The starting design, a 65-residue minibinder with three helices, had no reliably predicted position on its target, a DUF4252 domain-containing protein from Hyphomicrobiales.

Target sequence: MRFGALAVGLLLIAGCADHFGPGLVQLAAGRGWEPLPIQNWVVNDGINPKAMVFCTPADCQRPGVAALLSFEGREAADMARTLALNPARLAREFSKRPKAKQAEKPKSTTTVSRFKQDGTDGILVEIRARDGGRLAATAILYARKDNTLSMAIAVTDDSQAAQDVARATWASR

Starting sequence: MSKLSKALKIIFILQADAAGYILGYDKKDPDDAKKALEIFEKIFNFKNDDDLKDLFYDLLDDYLD

Modelled complex:
Amino acid sequence: MRFGALAVGLLLIAGCADHFGPGLVQLAAGRGWEPLPIQNWVVNDGINPKAMVFCTPADCQRPGVAALLSFEGREAADMARTLALNPARLAREFSKRPKAKQAEKPKSTTTVSRFKQDGTDGILVEIRARDGGRLAATAILYARKDNTLSMAIAVTDDSQAAQDVARATWASR
Amino acid sequence: MSKLSKALKIIFILQADAAGYILGYDKKDPDDAKKALEIFEKIFNFKNDDDLKDLFYDLLDDYLD
């Protein structure tokens, strides 16, 4: 009876804590990764990740953000079409500055490459400072099944780390 | 692509978030936590594609410096 009462109490507390989102099993809070409150993710187009976690330099060797997303129907088709663009075309899309900023000298270069992780398709977006050594790396793993596209996306300051975090995000599906 | 696709918006949003955390905001400092929350609210409540791009390139330029 005592253990049953504790288990019920813990379950009730866990249900009330879902305001902060579910997290990702392989990017856990014990490793410095914290979930973001999902209900505060209302954007102009209604983007709603299944989970989003972040790690700062205070808690991690490398800072990062990771998200697990799912798209259905036409959104899945539009996402698949975008991800299928050739790498040079994707690099131009990611480096397009707003018209008001196009007169300024670009401060970075953007490259896009493809990779595979255990048979899963991926793209790597690297934005590197022209005058410094800093890098913003985005790794995306994605797969389409029927009318659903699943996506794991990770952003950090190193290309291999971004791929590793995306793999951990993908494994947490 | 005359419009910013949803895929590009998600990538821009996540890159803007990462730039904020890469700049080293301390989530345990109440002032830094407030700034990080304000950035998240701007990123998740953009009214149009140009505002999202402006924020993204401002944050990226600050990170890369």

All structures and binding effects here were computed from modelled interfaces, not measured. Each mutant was made from and compared with the baseline, the best design up to that point.

I11Y/L64E was predicted to weaken binding and was dropped. It put a bulky aromatic ring in helix 1 and a charge at the end of helix 3. Neither design settled convincingly on the target, so contacts could not explain the result.

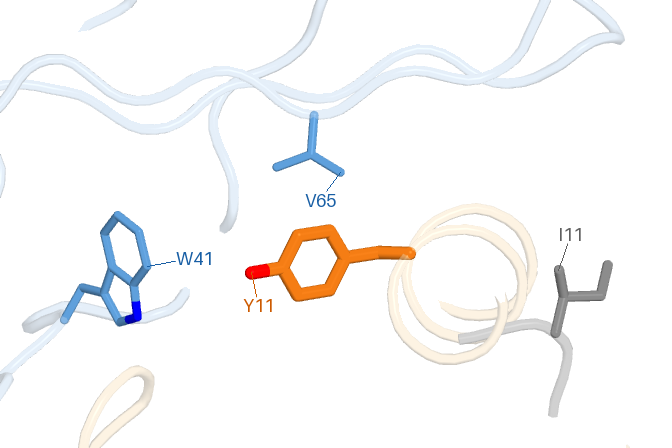
I11Y near target W41 and V65, with the old binder laid onto the new pose, the old side chain gray, the new one orange and target residues blue. In every panel, a dashed line is a polar contact in that particular model; some don't hold up in repeat predictions, and the text doesn't count them.

A18D/L60Y was predicted to diminish binding, leaving the starting design as the baseline. A small helix 1 residue became acidic and a helix 3 leucine became aromatic, but the placement remained too uncertain to interpret.

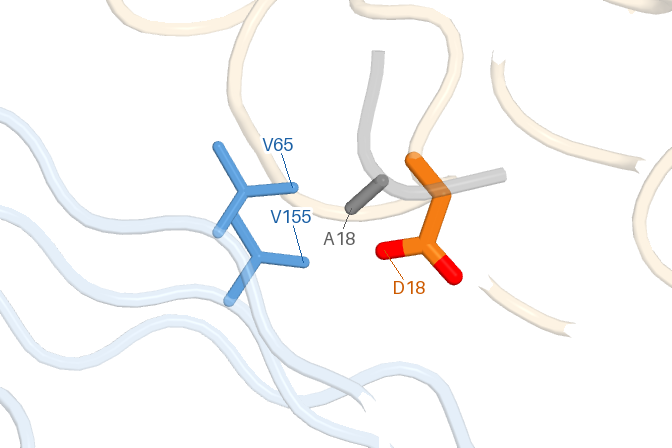
A18D with target V65 and V155.

L64F was predicted to strengthen binding and became the baseline. The binder now had a defined position, with F64, at the end of helix 3, resting against target S108, I127, R128, A129 and R134. The broad ring probably covered the nonpolar side chains and arginine stems there better than leucine could.

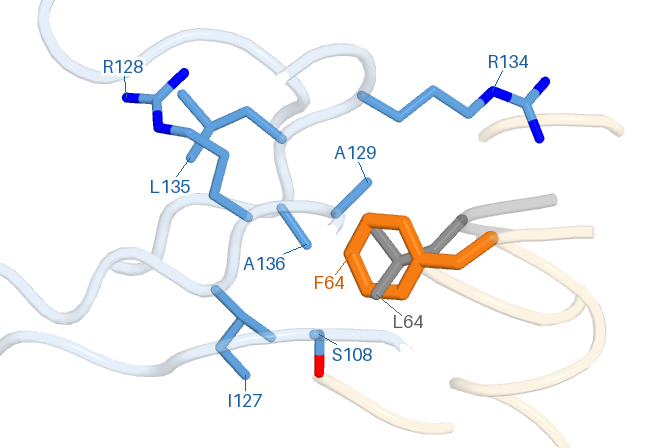
L64F among target S108, I127, R128, A129 and R134.

A19G/F46W was predicted to destabilize the complex and was discarded. Binder A19 in helix 1 had no persistent partner, while loop residue F46 lay against target N44 and hydrogen-bonded to it through the backbone. The mutant lost its defined placement. Glycine may have loosened the helix, or tryptophan may have crowded the loop.

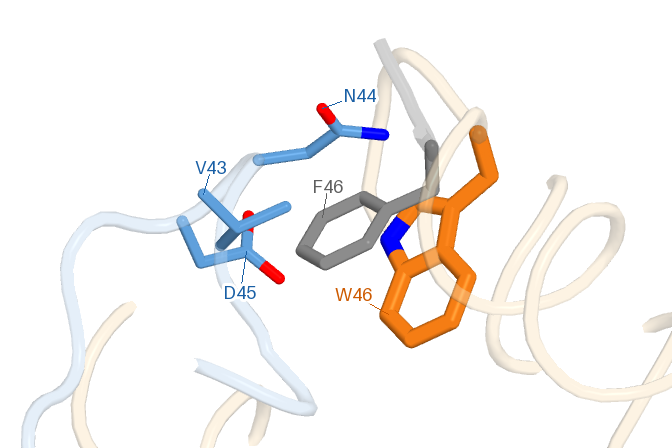
F46W beside target V43, N44 and D45.

I13V/A33I was also predicted to weaken binding and was not kept. Binder I13 in helix 1 had leaned on target W41, whereas A33 in helix 2 had no lasting target contact. The placement again became uncertain, perhaps because valine offered W41 less surface or because isoleucine disturbed the binder's own fold.

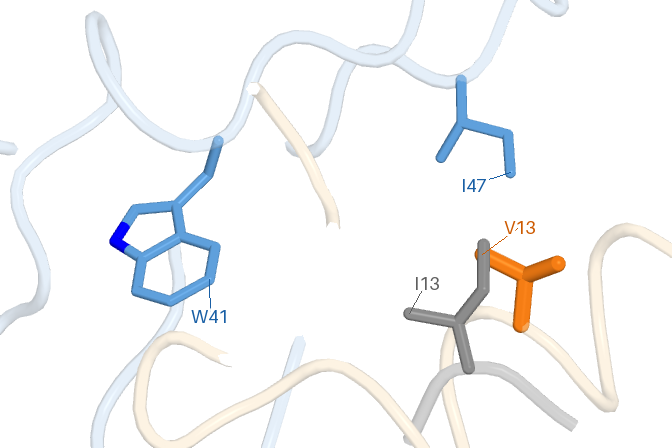
I13V with target W41 and I47.

A18F/Y57H was predicted to boost binding greatly, and both mutations were carried forward. In helix 1, A18 had touched target V65 and V155, whereas F18 spread across target P63, G64, A136, V155, T156 and D157. In helix 3, H57 kept the tyrosine's hydrogen bond to the target K96 backbone and its contacts with R97, P98 and K101, but lost the bond to the F94 backbone. The phenylalanine plausibly filled space that alanine had left empty, though this mutant alone could not separate the two changes.

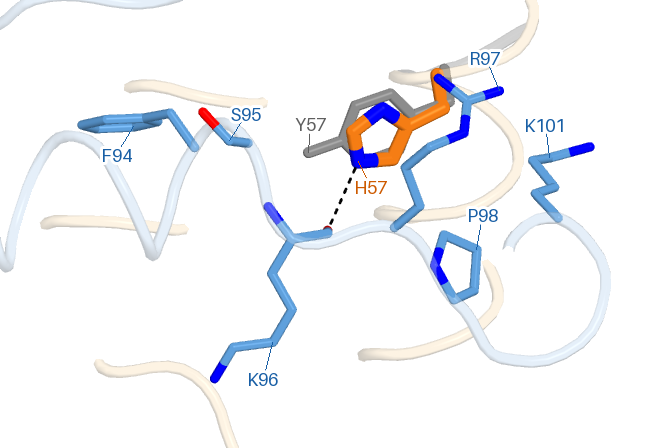
Y57H with target F94, K96, R97, P98 and K101.

L8I/F12I was predicted to stabilize the complex and became the baseline. Both helix 1 positions kept their partners: target T82, E93 and F94 for residue 8, and target F94 for residue 12. A better fit around that ring was possible, but the contacts did not explain the gain.

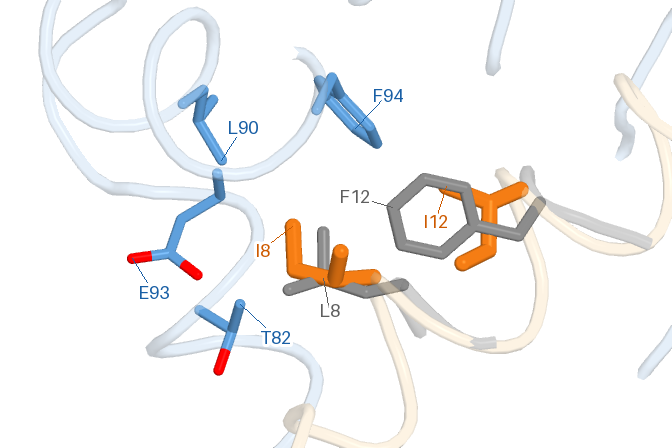
L8I and F12I with target T82, L90, E93 and F94.

Y21L was predicted to strengthen binding and was kept. Late in helix 1, leucine preserved the tyrosine's contact with target F54 and added T56. Binder I13 and L14 also gained contact with target W41, and binder D17 with target V65, although binder F46 lost its backbone hydrogen bond to target N44. The smaller side chain may have let the helix seat more closely.

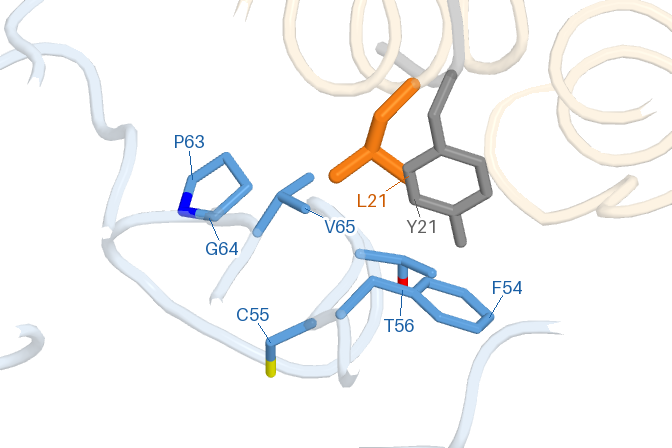
Y21L near target F54, T56, P63 and V65.

F46Q left predicted binding about the same, so the baseline stood. The loop phenylalanine had only grazed target N44 and D45, and with glutamine the backbone hydrogen bond to N44 returned. Helix 1 gained some contacts and lost others, including those with target W41, which may have offset any benefit.

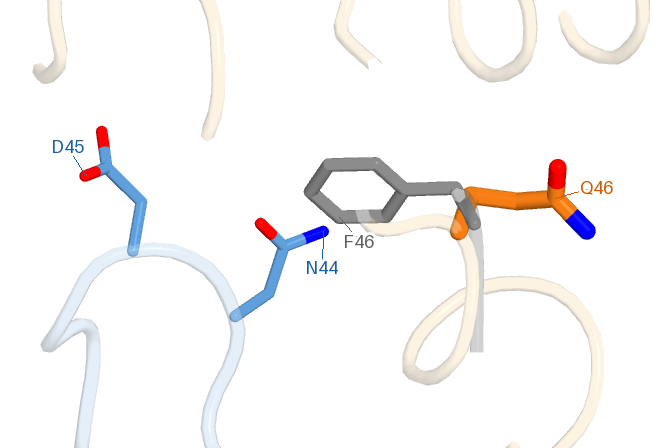
F46Q beside target N44 and D45.

D17L/D50E made no appreciable difference to predicted binding and was set aside. In helix 1, L17 reached target M52 as well as V65, while E50 in helix 3 merely brushed target P98 and K99, where aspartate had no steady partner. Meanwhile binder L14 lost target W41 and binder L21 lost target F54, suggesting that packing had only been redistributed.

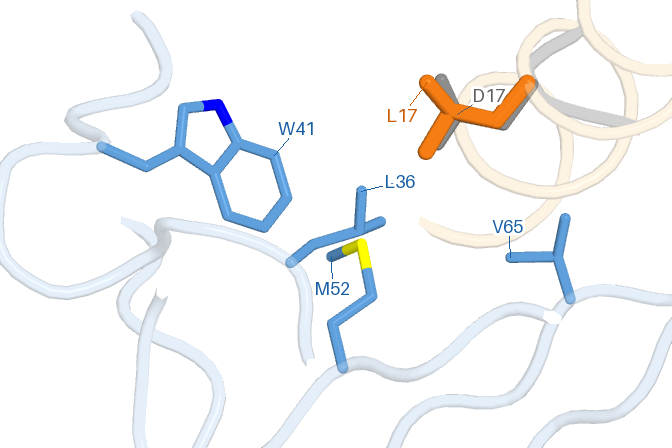
D17L with target L36, W41, M52 and V65.

The reversion H57Y was predicted to be neutral, and histidine stayed. Tyrosine regained its hydrogen bond to the target F94 backbone and its packing against K96, while binder I13 and L14 slipped off target W41. Since either ring served here, the earlier large gain probably came mainly from A18F.

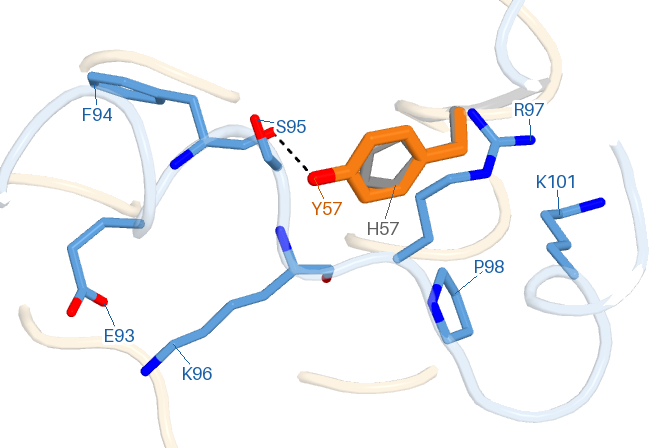
H57Y with target F94, K96, R97, P98 and K101.

With A7G/D26E, predicted binding was essentially unchanged, as was the baseline. A7 in helix 1 had nestled against target M79, T82 and L83, whereas glycine only skimmed target F71 and M79. Binder loop position 26, previously unengaged, formed a salt bridge with target R134. The new charge pair may have compensated for the lost packing, or both may have mattered little.

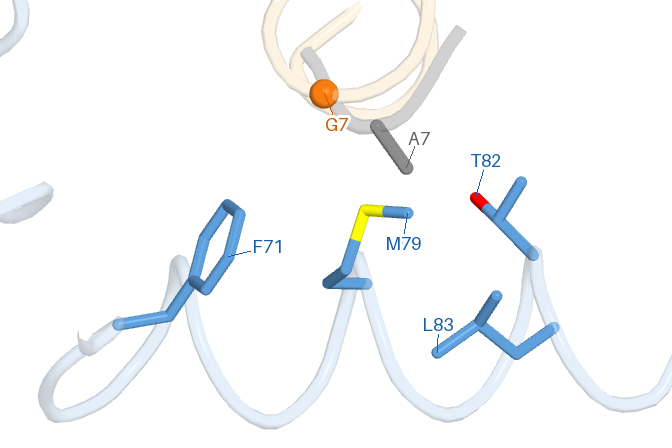
A7G with target F71, M79, T82 and L83.

D17L/F46I was predicted neither to stabilize nor to destabilize the complex, and was not retained. Binder L17 met target V65, just as aspartate had, and I46 stayed at the fringe near target N44. Binder F44 gained target I38 but lost its backbone hydrogen bond to target N44. Neither new side chain appeared to find more surface to cover.

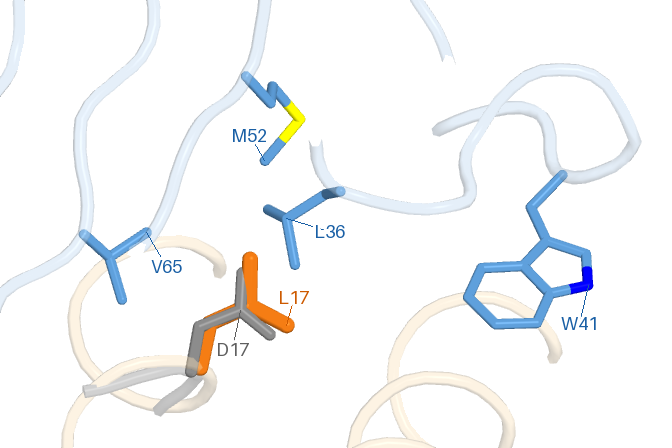
D17L near target L36, W41, M52 and V65.

N45K/D65S likewise had little predicted effect on binding and was left out. Position 45 in helix 2 hardly reached the target in either form. At the binder's C-terminus, a salt bridge with target K107 became a serine hydrogen bond to the same lysine, suggesting that the side-chain charge was dispensable.

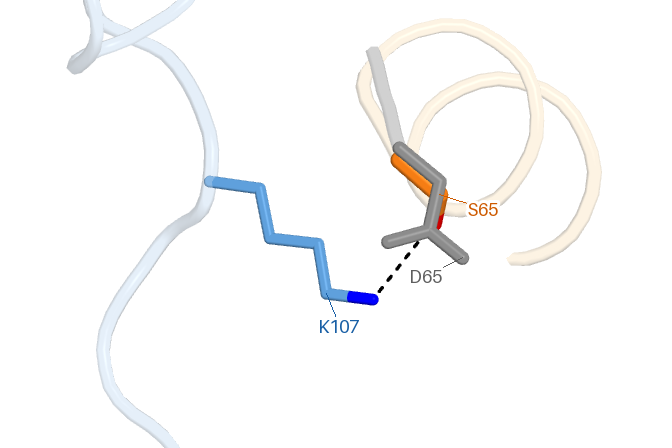
D65S beside target K107.

Q15L was predicted to leave binding about level, so glutamine remained. This helix 1 residue traded a hydrogen bond to target T138 for nonpolar contact with target I127, alongside scattered gains and losses elsewhere. With both kinds of partner in reach, the site seemed to accept either chemistry.

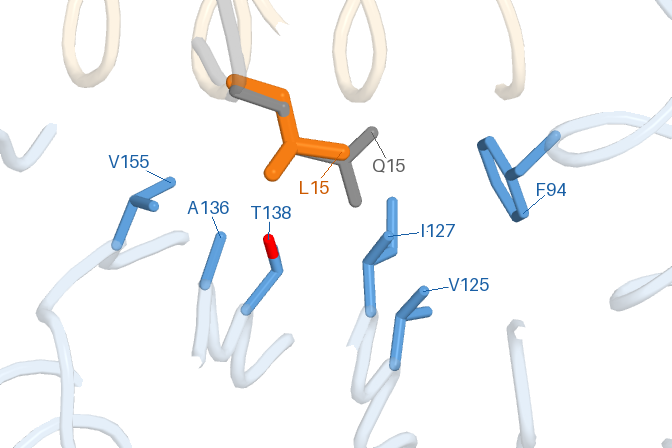
Q15L among target F94, V125, I127, T138 and V155.

I8M/F18I was predicted to diminish binding sharply and was rejected. Binder M8 kept target E93 and F94 but lost T82. Binder I18 kept target G64, V155 and T156 and added P63, but no longer reached A136 or D157. Helix 1 also lost contacts with target W41 and A67. A shorter, branched side chain probably could not replace the ring at position 18, although methionine may have contributed.

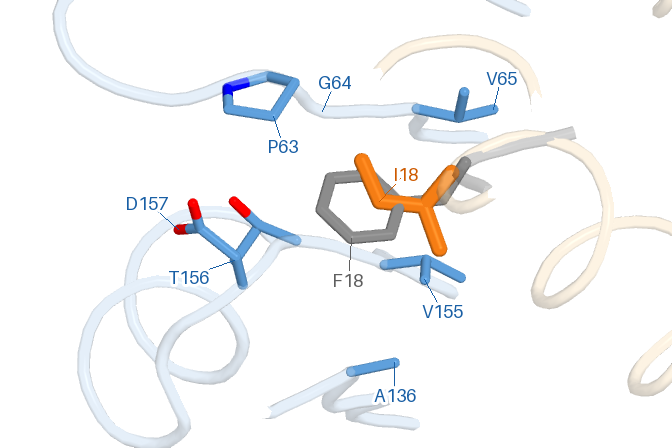
F18I among target P63, G64, A136, V155, T156 and D157.

I12W/I22L was predicted to destabilize the complex severely and was dropped. In helix 1, residue 12 exchanged packing against target F94 for a hydrogen bond to its backbone, while residue 22 touched target P63 before and after. Tryptophan may have been too bulky, consistent with the earlier gain when phenylalanine gave way to isoleucine, but position 12 was never changed alone.

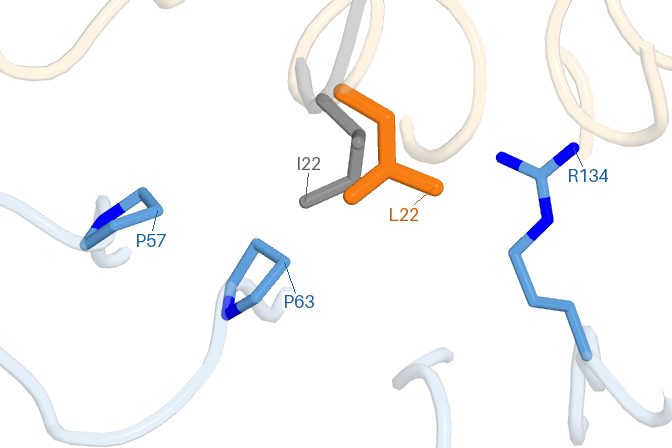
I22L with target P57, P63 and R134.

The best design overall was the baseline reached with Y21L. It carried L8I/F12I/A18F/Y21L/Y57H/L64F, had a confidently modelled interface, and was predicted to bind far more strongly than the start.

Final sequence: MSKLSKAIKIIIILQADFAGLILGYDKKDPDDAKKALEIFEKIFNFKNDDDLKDLFHDLLDDYFD

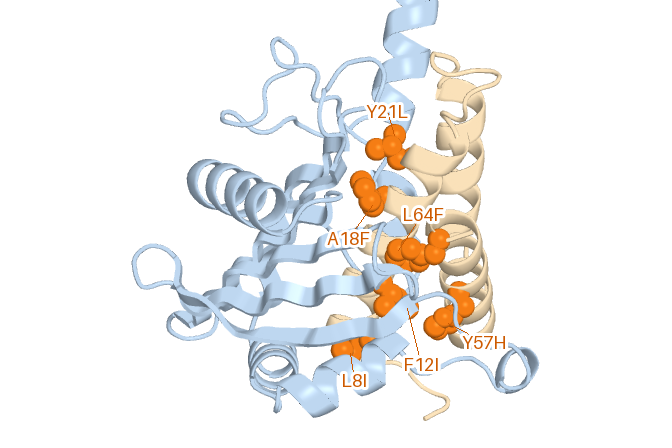
The whole final complex, with the target pale blue, the binder pale orange and side chains that differ from the start as orange spheres.

The predictions favored a long, mostly nonpolar face on helix 1. Binder I8, I11 and I12 gathered around target F94, binder I10 met target I47, L69 and F71, and binder I13 and L14 covered target W41. Leucine was preferred to tyrosine at binder position 21, beside target F54 and T56. Phenylalanine was favored at binder position 18, against target A136 and V155, and at position 64, against target I127 and R134. Salt bridges accompanied this packing, linking binder K6, K9, D58, D61 and D65 to target E75, D45, K101, R97 and K107 respectively, though most were never varied.

The models tolerated histidine or tyrosine at binder position 57, and polar or nonpolar side chains at 15, 17 and 46. They disfavored mutants with aspartate or isoleucine at 18, tryptophan at 12 or 46, tyrosine at 11, valine at 13, glycine at 19 or glutamate at 64. Each of those came with a second mutation, so they remained cautions rather than isolated causes.